# Fitting an antibody to muconolactone Delta-isomerase

The binder covers a largely helical surface of muconolactone Delta-isomerase from Actinomycetes, where charged side chains lie beside exposed tryptophans. It is an antibody Fv, made of heavy-chain (HC) and light-chain (LC) variable domains, each with three binding loops called CDRs.

Target sequence: MARFAVRMEVDLPADMDPDAKADLLAREKAWSQQWQRSGEWVSIWRCVGEYANLSIFEVRDNEQLHEILWGLPLFPYMTMQVTPLATHPSDIHA

Starting design: VH: EVQLVESGGGLVQPGGSLRLSCAASGFTSSYYDSTWVRQAPGKGLEWIGYISGVDGKTYYASWAKSRSTISRDTSKNTVYLQMGSLRAEDMAVYYCARDTSELVHLPYAWGQGTTVTVSS VL: AIRMTQSPSSFSASTGDRVTITCQASESASIGLSWYQQKPGKAPKLLIYYIDNLLSGVPSRFSGSGSGTDFTLTISSLQPEDFATYYCAQLYFYPDRQLVFGGGTKVEIK

Structure prediction before any mutation:
């Protein structure tokens, strides 16, 4: 298993039709929740004060993470930063 | 009520081309993914290609890539399939399908299909 | 190319039988496998998505299972309306988006 931190910043067009925007956001939520339920999307946190999240993934490999991120309905409106993670020796749960 | 209606099927000659339409109604937006699938008589389902609702990017099965074009007109909520260099093996029922907000990327809503017959 | 091997291609069964259909993918996918039912002259109908999730309105006698490259559709007690052809399908995003169907399994009345 490989672990990653992913920061996703969203920049939507200001003039989106409200119903179309709501529909797009519902699709984004459904995609994220499917991976959260299956366990690959371990946690998702609001970056305080920003239209951004910081998420932790535990995936099979780089390809699986890429497919999850590329499947996001909001992907065309996102800027992402991916940080690979390793076990830290100070972790009391290791 | 969501509905997909394919049209443009009929008789074509070998070496000819087809242009199919898939008109969608009852959808809230154009952000849904659209897929073309075909089925030859007595055969299984065969994926042709896909167009993303969000950014309009297209993807194709390797066999279809060189002679197929999927496009859309978002103002009409309609997706098109053009395919050239037709052969007997292209005789099939052609379906369009779309995902939903809850079942992202998975073909869920299907049309009833349009039949393409390739004559000798 | 990515392939889905579905077996058996057909078989005969009686009402009340337990039916098992298998799919094997040539490669693992990120998104789990889905199952479709198709009756003659009709478009396919989605039954199960993401391996084991029943679509709303699908009878509980249908179930899905599997992991990695090996997947199974089970009908616990076959009903008259279940005589149909079943297809597995797997969605891949990388390197290019692909949707791959299995060859189908025709369930016929014995």
């Amino acid at each position: 298993m490989a672990r990653f931190a992913v920061r996703m910043e969203v920049d939507l067009p200001a003039d989106m039709d409200p119903d179309a925007k709501a529909d797009l956001l519902a699709r984004e939520k459904a995609w994220s929740q499917q991976w959260q339920r299956s366990g690959e999307w371990v946690s998702i946190w609001r970056c305080v004060g920003e239209y951004a999240n910081l998420s932790i993934f535990e995936v099979r490999d780089n390809e699986q993470l890429h497919e999850i991120l590329w499947g996001l309905p909001l992907f065309p409106y996102m800027t992402m930063q991916v940080t690979p993670l390793a076990t830290h020796p100070s972790d009391i749960h290791a | 009520e969501v509905q997909l209606v394919e049209s443009g099927g009929g008789l074509v000659q070998p070496g000819g081309s087809l242009r199919l339409s898939c008109a969608a109604s009852g959808f809230t937006s154009s952000y849904y993914d659209s897929t073309w699938v075909r089925q030859a008589p007595g055969k299984g389902l065969e994926w042709i290609g896909y167009i993303s609702g969000v950014d309009g990017k297209t993807y194709y099965a390797s066999w279809a890539k060189s002679r197929s074009t999927i496009s859309r007109d978002t103002s009409k909520n309609t997706v098109y399939l053009q395919m050239g260099s037709l052969r007997a093996e292209d005789m099939a029922v052609y379906y369009c399908a779309r995902d939903t907000s809850e079942l992202v990327h998975l073909p869920y809503a299907w049309g009833q299909g349009t039949t393409v017959t390739v004559s000798s | 190319a990515i392939r889905m091997t579905q077996s058996p291609s057909s078989f005969s069964a009686s009402t009340g039988d337990r039916v098992t259909i298998t799919c094997q993918a040539s490669e693992s996918a990120s998104i789990g496998l889905s199952w479709y039912q198709q009756k003659p002259g009709k478009a396919p109908k989605l039954l199960i998505y993401y391996i084991d999730n029943l679509l709303s309105g699908v009878p509980s006698r249908f179930s899905g299972s599997g992991s990695g490259t090996d997947f199974t559709l089970t009908i616990s007690s076959l009903q008259p309306e279940d005589f149909a052809t079943y297809y597995c399908a797997q969605l891949y995003f990388y390197p290019d988006r692909q949707l791959v169907f299995g060859g189908g399994t025709k369930v016929e009345i014995k």

All structures and outcomes here come from computation, and none from a laboratory measurement.

Numbering runs sequentially along each chain, not by an antibody convention. Binder residues carry HC or LC, and residues without a chain label belong to the target. Each trial mutates the reference, the best design so far, which at first is the starting design.

## Trial 1: HC S101D

Problem: Does HC S101D, in CDR-H3, make the binder–target association less stable?

Solution: Yes, association is predicted to become far less stable. HC Ser101 hydrogen-bonds to target Asp23. The replacement aspartate rests against Arg27 but brings a negative charge close to Asp23, which also loses its hydrogen bonds with HC Ser29 and HC Tyr32. Repulsion between the carboxylates is the likely cause.

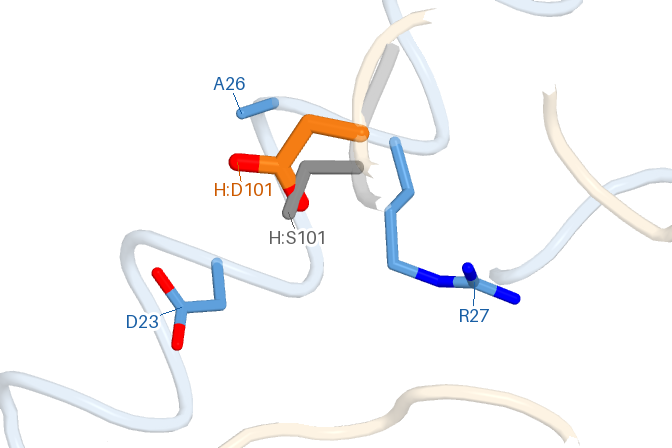
HC S101D beside target Asp23, Ala26 and Arg27, with the old side chain gray, the new one orange and target residues blue. Here and below, any dashes link polar atoms that lie close in one sampled model; the description keeps to bonds found in a majority of the models.

## Trial 2: HC S101N

Problem: Does HC S101N compromise recognition of the target?

Solution: No, predicted recognition improves, and this design becomes the reference. Asparagine keeps serine's hydrogen bond to Asp23 and adds packing against Arg27. Elsewhere, the light chain gains hydrogen bonds to Arg60 and Glu67, while CDR-H1 gives up some contacts. Asparagine resembles aspartate in size but is neutral and donates hydrogen bonds, which probably lets it reach Arg27 without repelling Asp23.

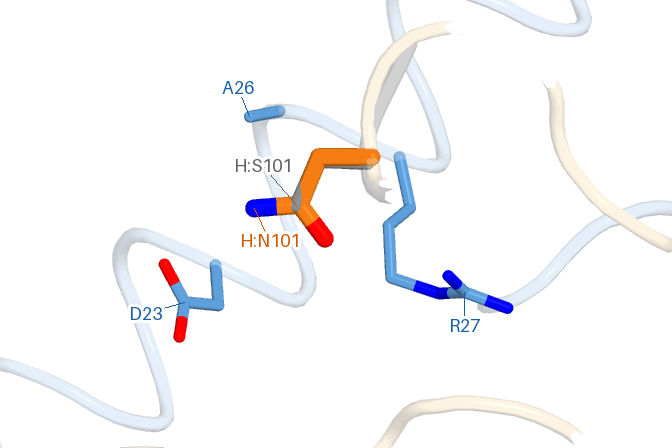
HC S101N with target Asp23, Ala26 and Arg27.

## Trial 3: HC Y31L/HC V104D/LC I31H

Problem: Does HC Y31L/HC V104D/LC I31H make this binder stickier to the target?

Solution: No, it is predicted to be far less sticky. In the reference, HC Tyr31 lies against Ala20 and Leu24, HC Val104 against Arg27, and LC Ile31 against Trp31, Trp35 and Glu67. The variant cannot be placed reliably on the target, so its contacts are unknown. Making hydrophobic packing residues polar may be costly, but no single mutation can be blamed.

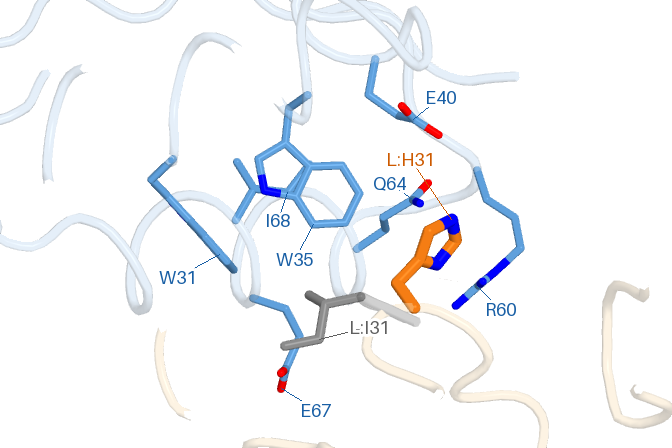
LC I31H laid onto the reference's pose, with target Trp31, Trp35, Glu40, Arg60, Gln64, Glu67 and Ile68.

## Trial 4: LC N53Q

Problem: Does LC N53Q, in CDR-L2, make the association less stable?

Solution: Yes, the modelled association becomes less stable. LC Asn53 only grazes Gln34, and the longer glutamine finds no lasting contact. LC Ser30 switches its hydrogen bond from Arg60 to Glu67, while LC Phe93 and LC Tyr94 lose backbone hydrogen bonds to Glu67. These indirect losses may outweigh new contacts at HC Ser29.

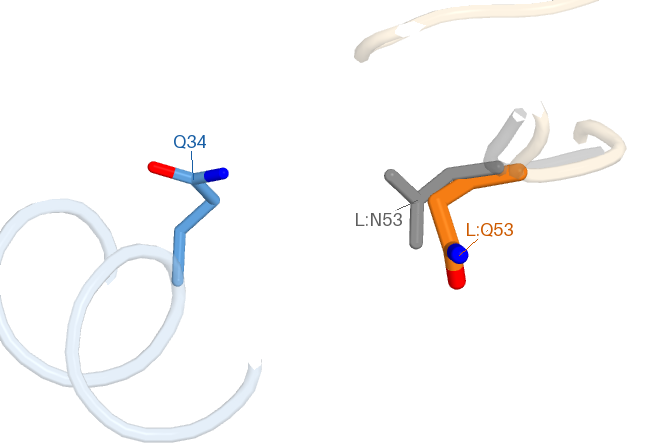
LC N53Q with target Gln34.

## Trial 5: HC D33V

Problem: Does HC D33V, in CDR-H1, compromise recognition of the target?

Solution: Yes, predicted recognition is severely compromised. HC Asp33 forms a salt bridge with Arg27, whereas the uncharged valine hardly reaches it. HC Asn101 gains a hydrogen bond to Arg27, but this apparently cannot replace the charge pair. LC Ser30 also loses its bond to Arg60.

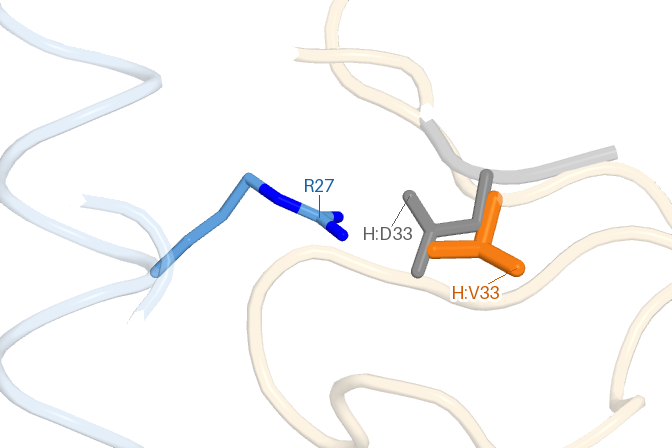
HC D33V with target Arg27.

## Trial 6: HC Y32D/HC D55F/LC I31K

Problem: Does HC Y32D/HC D55F/LC I31K make the binder stickier?

Solution: No, it is expected to be far less sticky. In the reference, HC Tyr32 skims Asp23 and Arg27, HC Asp55 skims Pro76, and LC Ile31 nestles against Trp31, Trp35 and Glu67. No dependable arrangement emerges for the variant. An acid near Asp23 or a charge in place of the isoleucine could be responsible, but the trial does not separate the mutations.

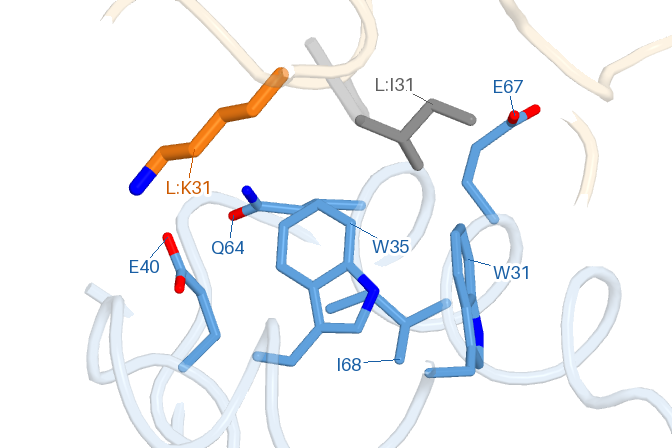
LC I31K laid onto the reference's pose, with target Trp31, Trp35, Glu40, Gln64, Glu67 and Ile68.

## Trial 7: HC Y32G/HC H105Y/LC Y92R

Problem: Does HC Y32G/HC H105Y/LC Y92R compromise recognition?

Solution: No, computed recognition improves, and all three mutations join the reference. HC Tyr105, like the histidine before it, packs against Trp31 and Gly71 and hydrogen-bonds to the Gly71 backbone. HC Gly32 removes a ring that had little target contact, and LC Arg92 only brushes Glu67, as the tyrosine did.

Meanwhile, HC Tyr31 leaves Leu24, settles against Asp19 and Asp23, and hydrogen-bonds to Asp17. A more flexible CDR-H1, a larger ring beside Trp31 or a positive charge near Glu67 might each help, but none is tested alone.

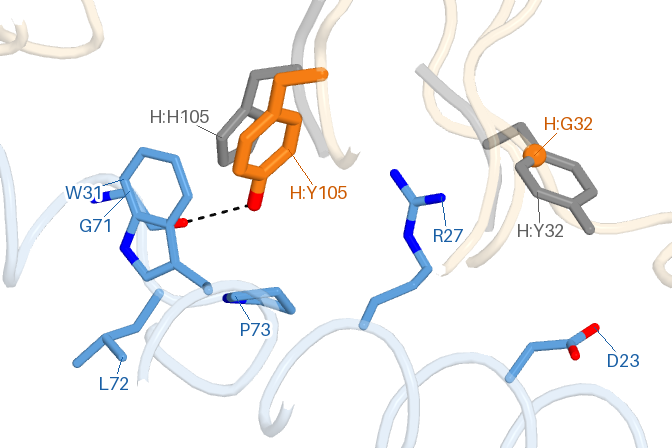
HC H105Y and HC Y32G with target Asp23, Arg27, Trp31, Gly71, Leu72 and Pro73.

## Trial 8: HC S30G/HC Y31K/HC T100Q

Problem: Does HC S30G/HC Y31K/HC T100Q make the association less stable?

Solution: No, predicted stability is about the same, and the reference stays. HC Lys31 forms a salt bridge with Asp23 but gives up tyrosine's contacts with Asp17, Asp19 and Ala20, and HC Ser29 loses its bond to Asp23. HC positions 30 and 100 have little or no target contact before or after. Gains and losses plausibly cancel.

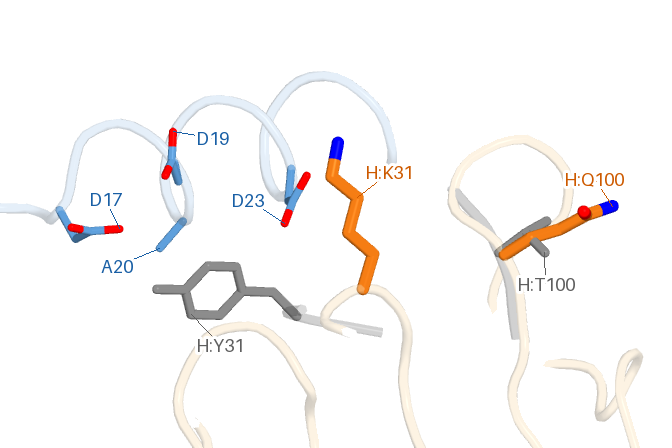
HC Y31K and HC T100Q with target Asp17, Asp19, Ala20 and Asp23.

## Trial 9: LC F93W

Problem: Does LC F93W, in CDR-L3, make the binder stickier?

Solution: No, it is modelled as less sticky. Both rings lie against Trp31, Trp70 and Gly71, but the residue's backbone hydrogen bond moves from Glu67 to Trp70. LC Tyr94 also loses its backbone bond to Glu67, and LC Ser30 lets go of Gln64. The bulkier indole probably displaces nearby parts of the light chain.

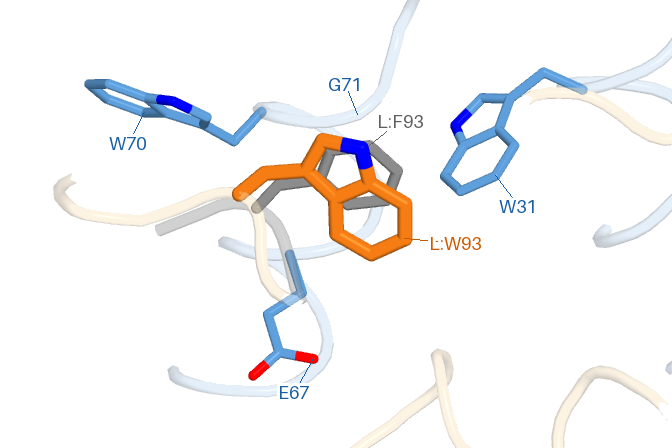
LC F93W with target Trp31, Glu67, Trp70 and Gly71.

## Trial 10: LC S30D

Problem: Does LC S30D, in CDR-L1, make the association less stable?

Solution: No, computed stability is about the same, so the serine stays. Aspartate keeps the backbone hydrogen bond to Gln64 and trades packing against Gln64 and Glu67 for a salt bridge with Arg60. The new charge pair may only repay the lost packing and the cost of shedding water.

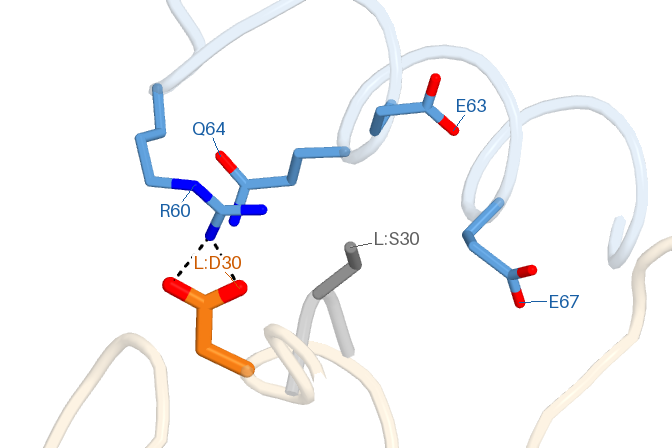
LC S30D with target Arg60, Glu63, Gln64 and Glu67.

## Trial 11: HC S29E

Problem: Does HC S29E, in CDR-H1, compromise recognition?

Solution: No, predicted recognition is essentially unaffected, and the reference is unchanged. Glutamate loses serine's hydrogen bond to Asp23, but HC Ser30 and HC Tyr31 gain backbone hydrogen bonds to that residue. The loop seems to compensate, and the long glutamate may hold its charge away from Asp23.

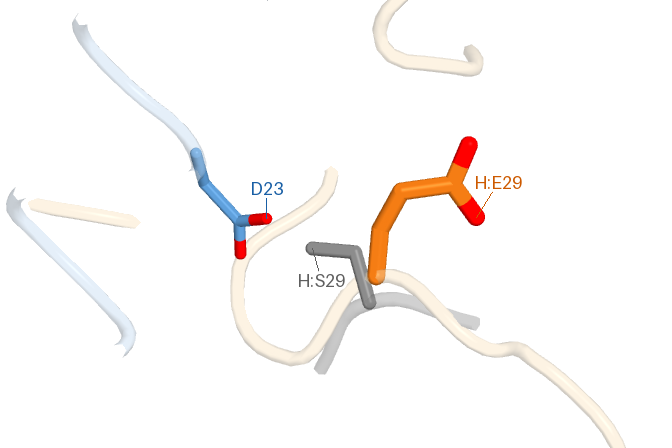
HC S29E with target Asp23.

## Trial 12: HC V104P

Problem: Does HC V104P, in CDR-H3, make the binder stickier?

Solution: Yes, it is predicted to be stickier, and the mutation enters the reference. Proline retains valine's packing against Arg27 and also reaches Ala30, although LC Ile31 loses its packing against Glu67. The compact ring probably fits this helical face well, and its restricted backbone may steady the loop.

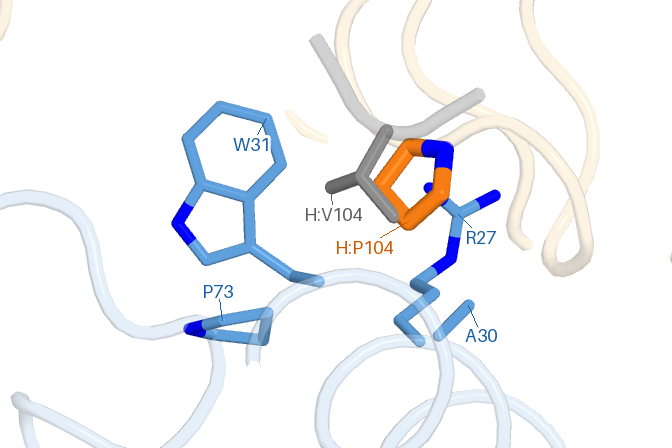
HC V104P with target Arg27, Ala30, Trp31 and Pro73.

## Trial 13: LC Y50T

Problem: Does LC Y50T, in CDR-L2, make the association less stable?

Solution: Yes, association is expected to become less stable. LC Tyr50 rests against Trp31 and Gln34. Threonine hydrogen-bonds to Gln34 and touches Trp35, but leaves Trp31. Even with added light-chain packing at Glu67, the small side chain seems a poor substitute for a broad aromatic face.

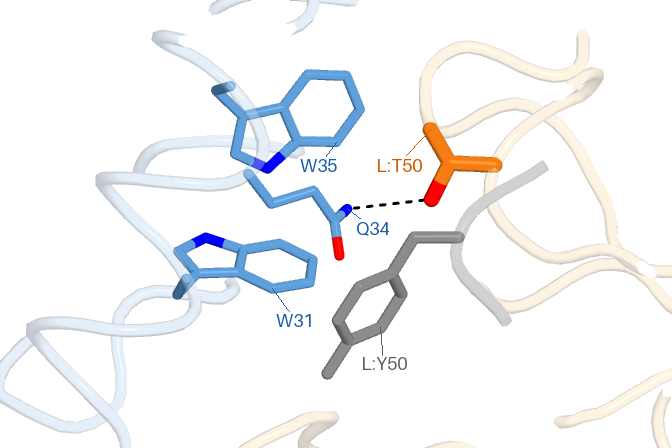
LC Y50T with target Trp31, Gln34 and Trp35.

## Trial 14: HC E102G

Problem: Does HC E102G, in CDR-H3, compromise recognition?

Solution: No, modelled recognition is about the same, and the glutamate is kept. Either residue makes only glancing contact with Ala30, and no other contacts change. This side chain appears to contribute little to the interface.

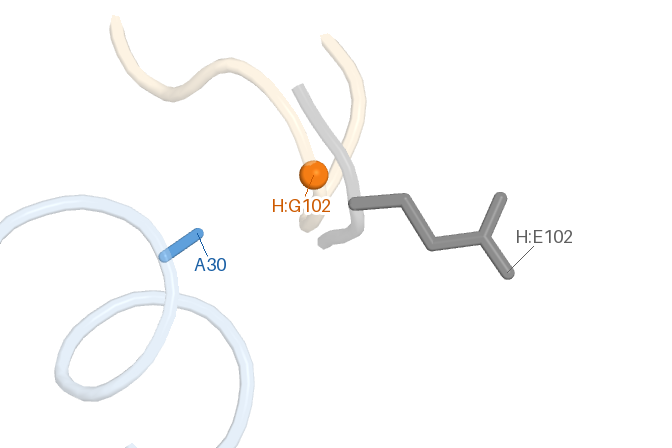
HC E102G with target Ala30.

## Trial 15: LC P95I

Problem: Does LC P95I, in CDR-L3, make the binder stickier?

Solution: No, it is predicted to be less sticky. LC Pro95 makes a backbone hydrogen bond to Trp70. Isoleucine loses that bond and scarcely meets Trp70, though LC Ile31 regains packing against Glu67. Proline likely holds the backbone in a shape that suits the bond.

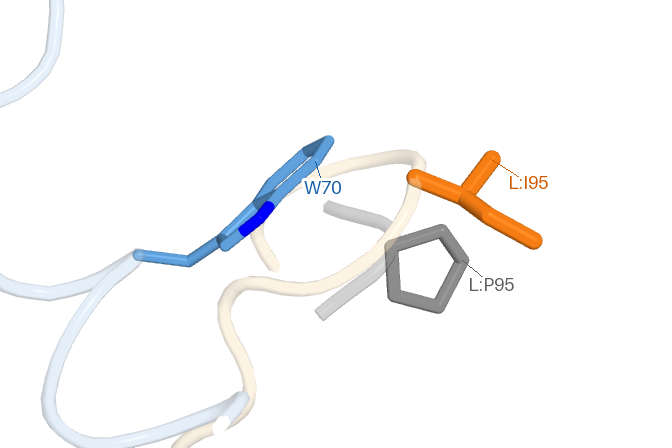
LC P95I with target Trp70.

## The resulting design

The best design is the reference from trial 12, carrying HC Y32G/HC S101N/HC V104P/HC H105Y/LC Y92R. Its predicted binding is far better than that of the starting design, and its interface is modelled with confidence.

Final design: VH: EVQLVESGGGLVQPGGSLRLSCAASGFTSSYGDSTWVRQAPGKGLEWIGYISGVDGKTYYASWAKSRSTISRDTSKNTVYLQMGSLRAEDMAVYYCARDTNELPYLPYAWGQGTTVTVSS VL: AIRMTQSPSSFSASTGDRVTITCQASESASIGLSWYQQKPGKAPKLLIYYIDNLLSGVPSRFSGSGSGTDFTLTISSLQPEDFATYYCAQLRFYPDRQLVFGGGTKVEIK

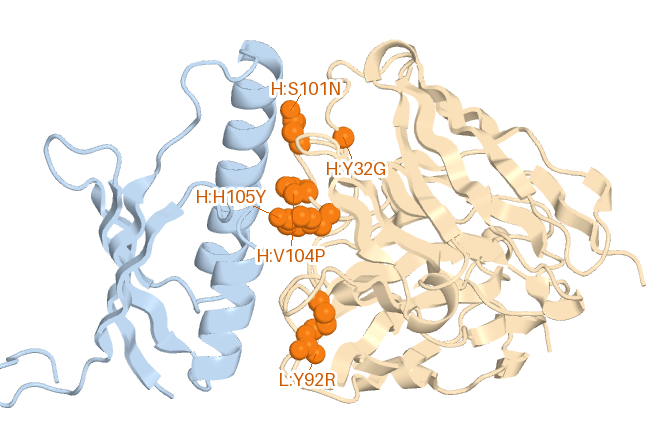
The whole final complex, with the target pale blue, the binder pale orange and side chains that differ from the start as orange spheres.

## What this target wants from a binder

Around target Asp23 and Arg27, the predictions favor carefully placed charge. HC 101 does best with a neutral hydrogen-bond donor, asparagine, while Arg27 calls for keeping the acid at HC 33 and the salt bridge from HC Asp99. Proline suits HC 104, against Arg27 and Ala30.

Around target Trp31, Trp35 and Trp70, they favor aromatic and hydrophobic side chains: HC Tyr105, LC Ile31, LC Tyr50, LC Phe93 and LC Tyr94, with LC Pro95 supplying a backbone hydrogen bond. Single mutations support the choices at LC 50, 93 and 95. The others rest on modelled contacts or combined mutations, as does LC Arg92, which forms a salt bridge with Glu67 in the final design.

HC 29, HC 102 and LC 30 tolerate the substitutions tried, and a new salt bridge does not guarantee a gain. The predictions argue against an acid at HC 101, losing the acid at HC 33, shrinking LC 50, lengthening LC 53, enlarging LC 93 or replacing the proline at LC 95. More tentatively, they discourage polar or charged side chains at LC 31.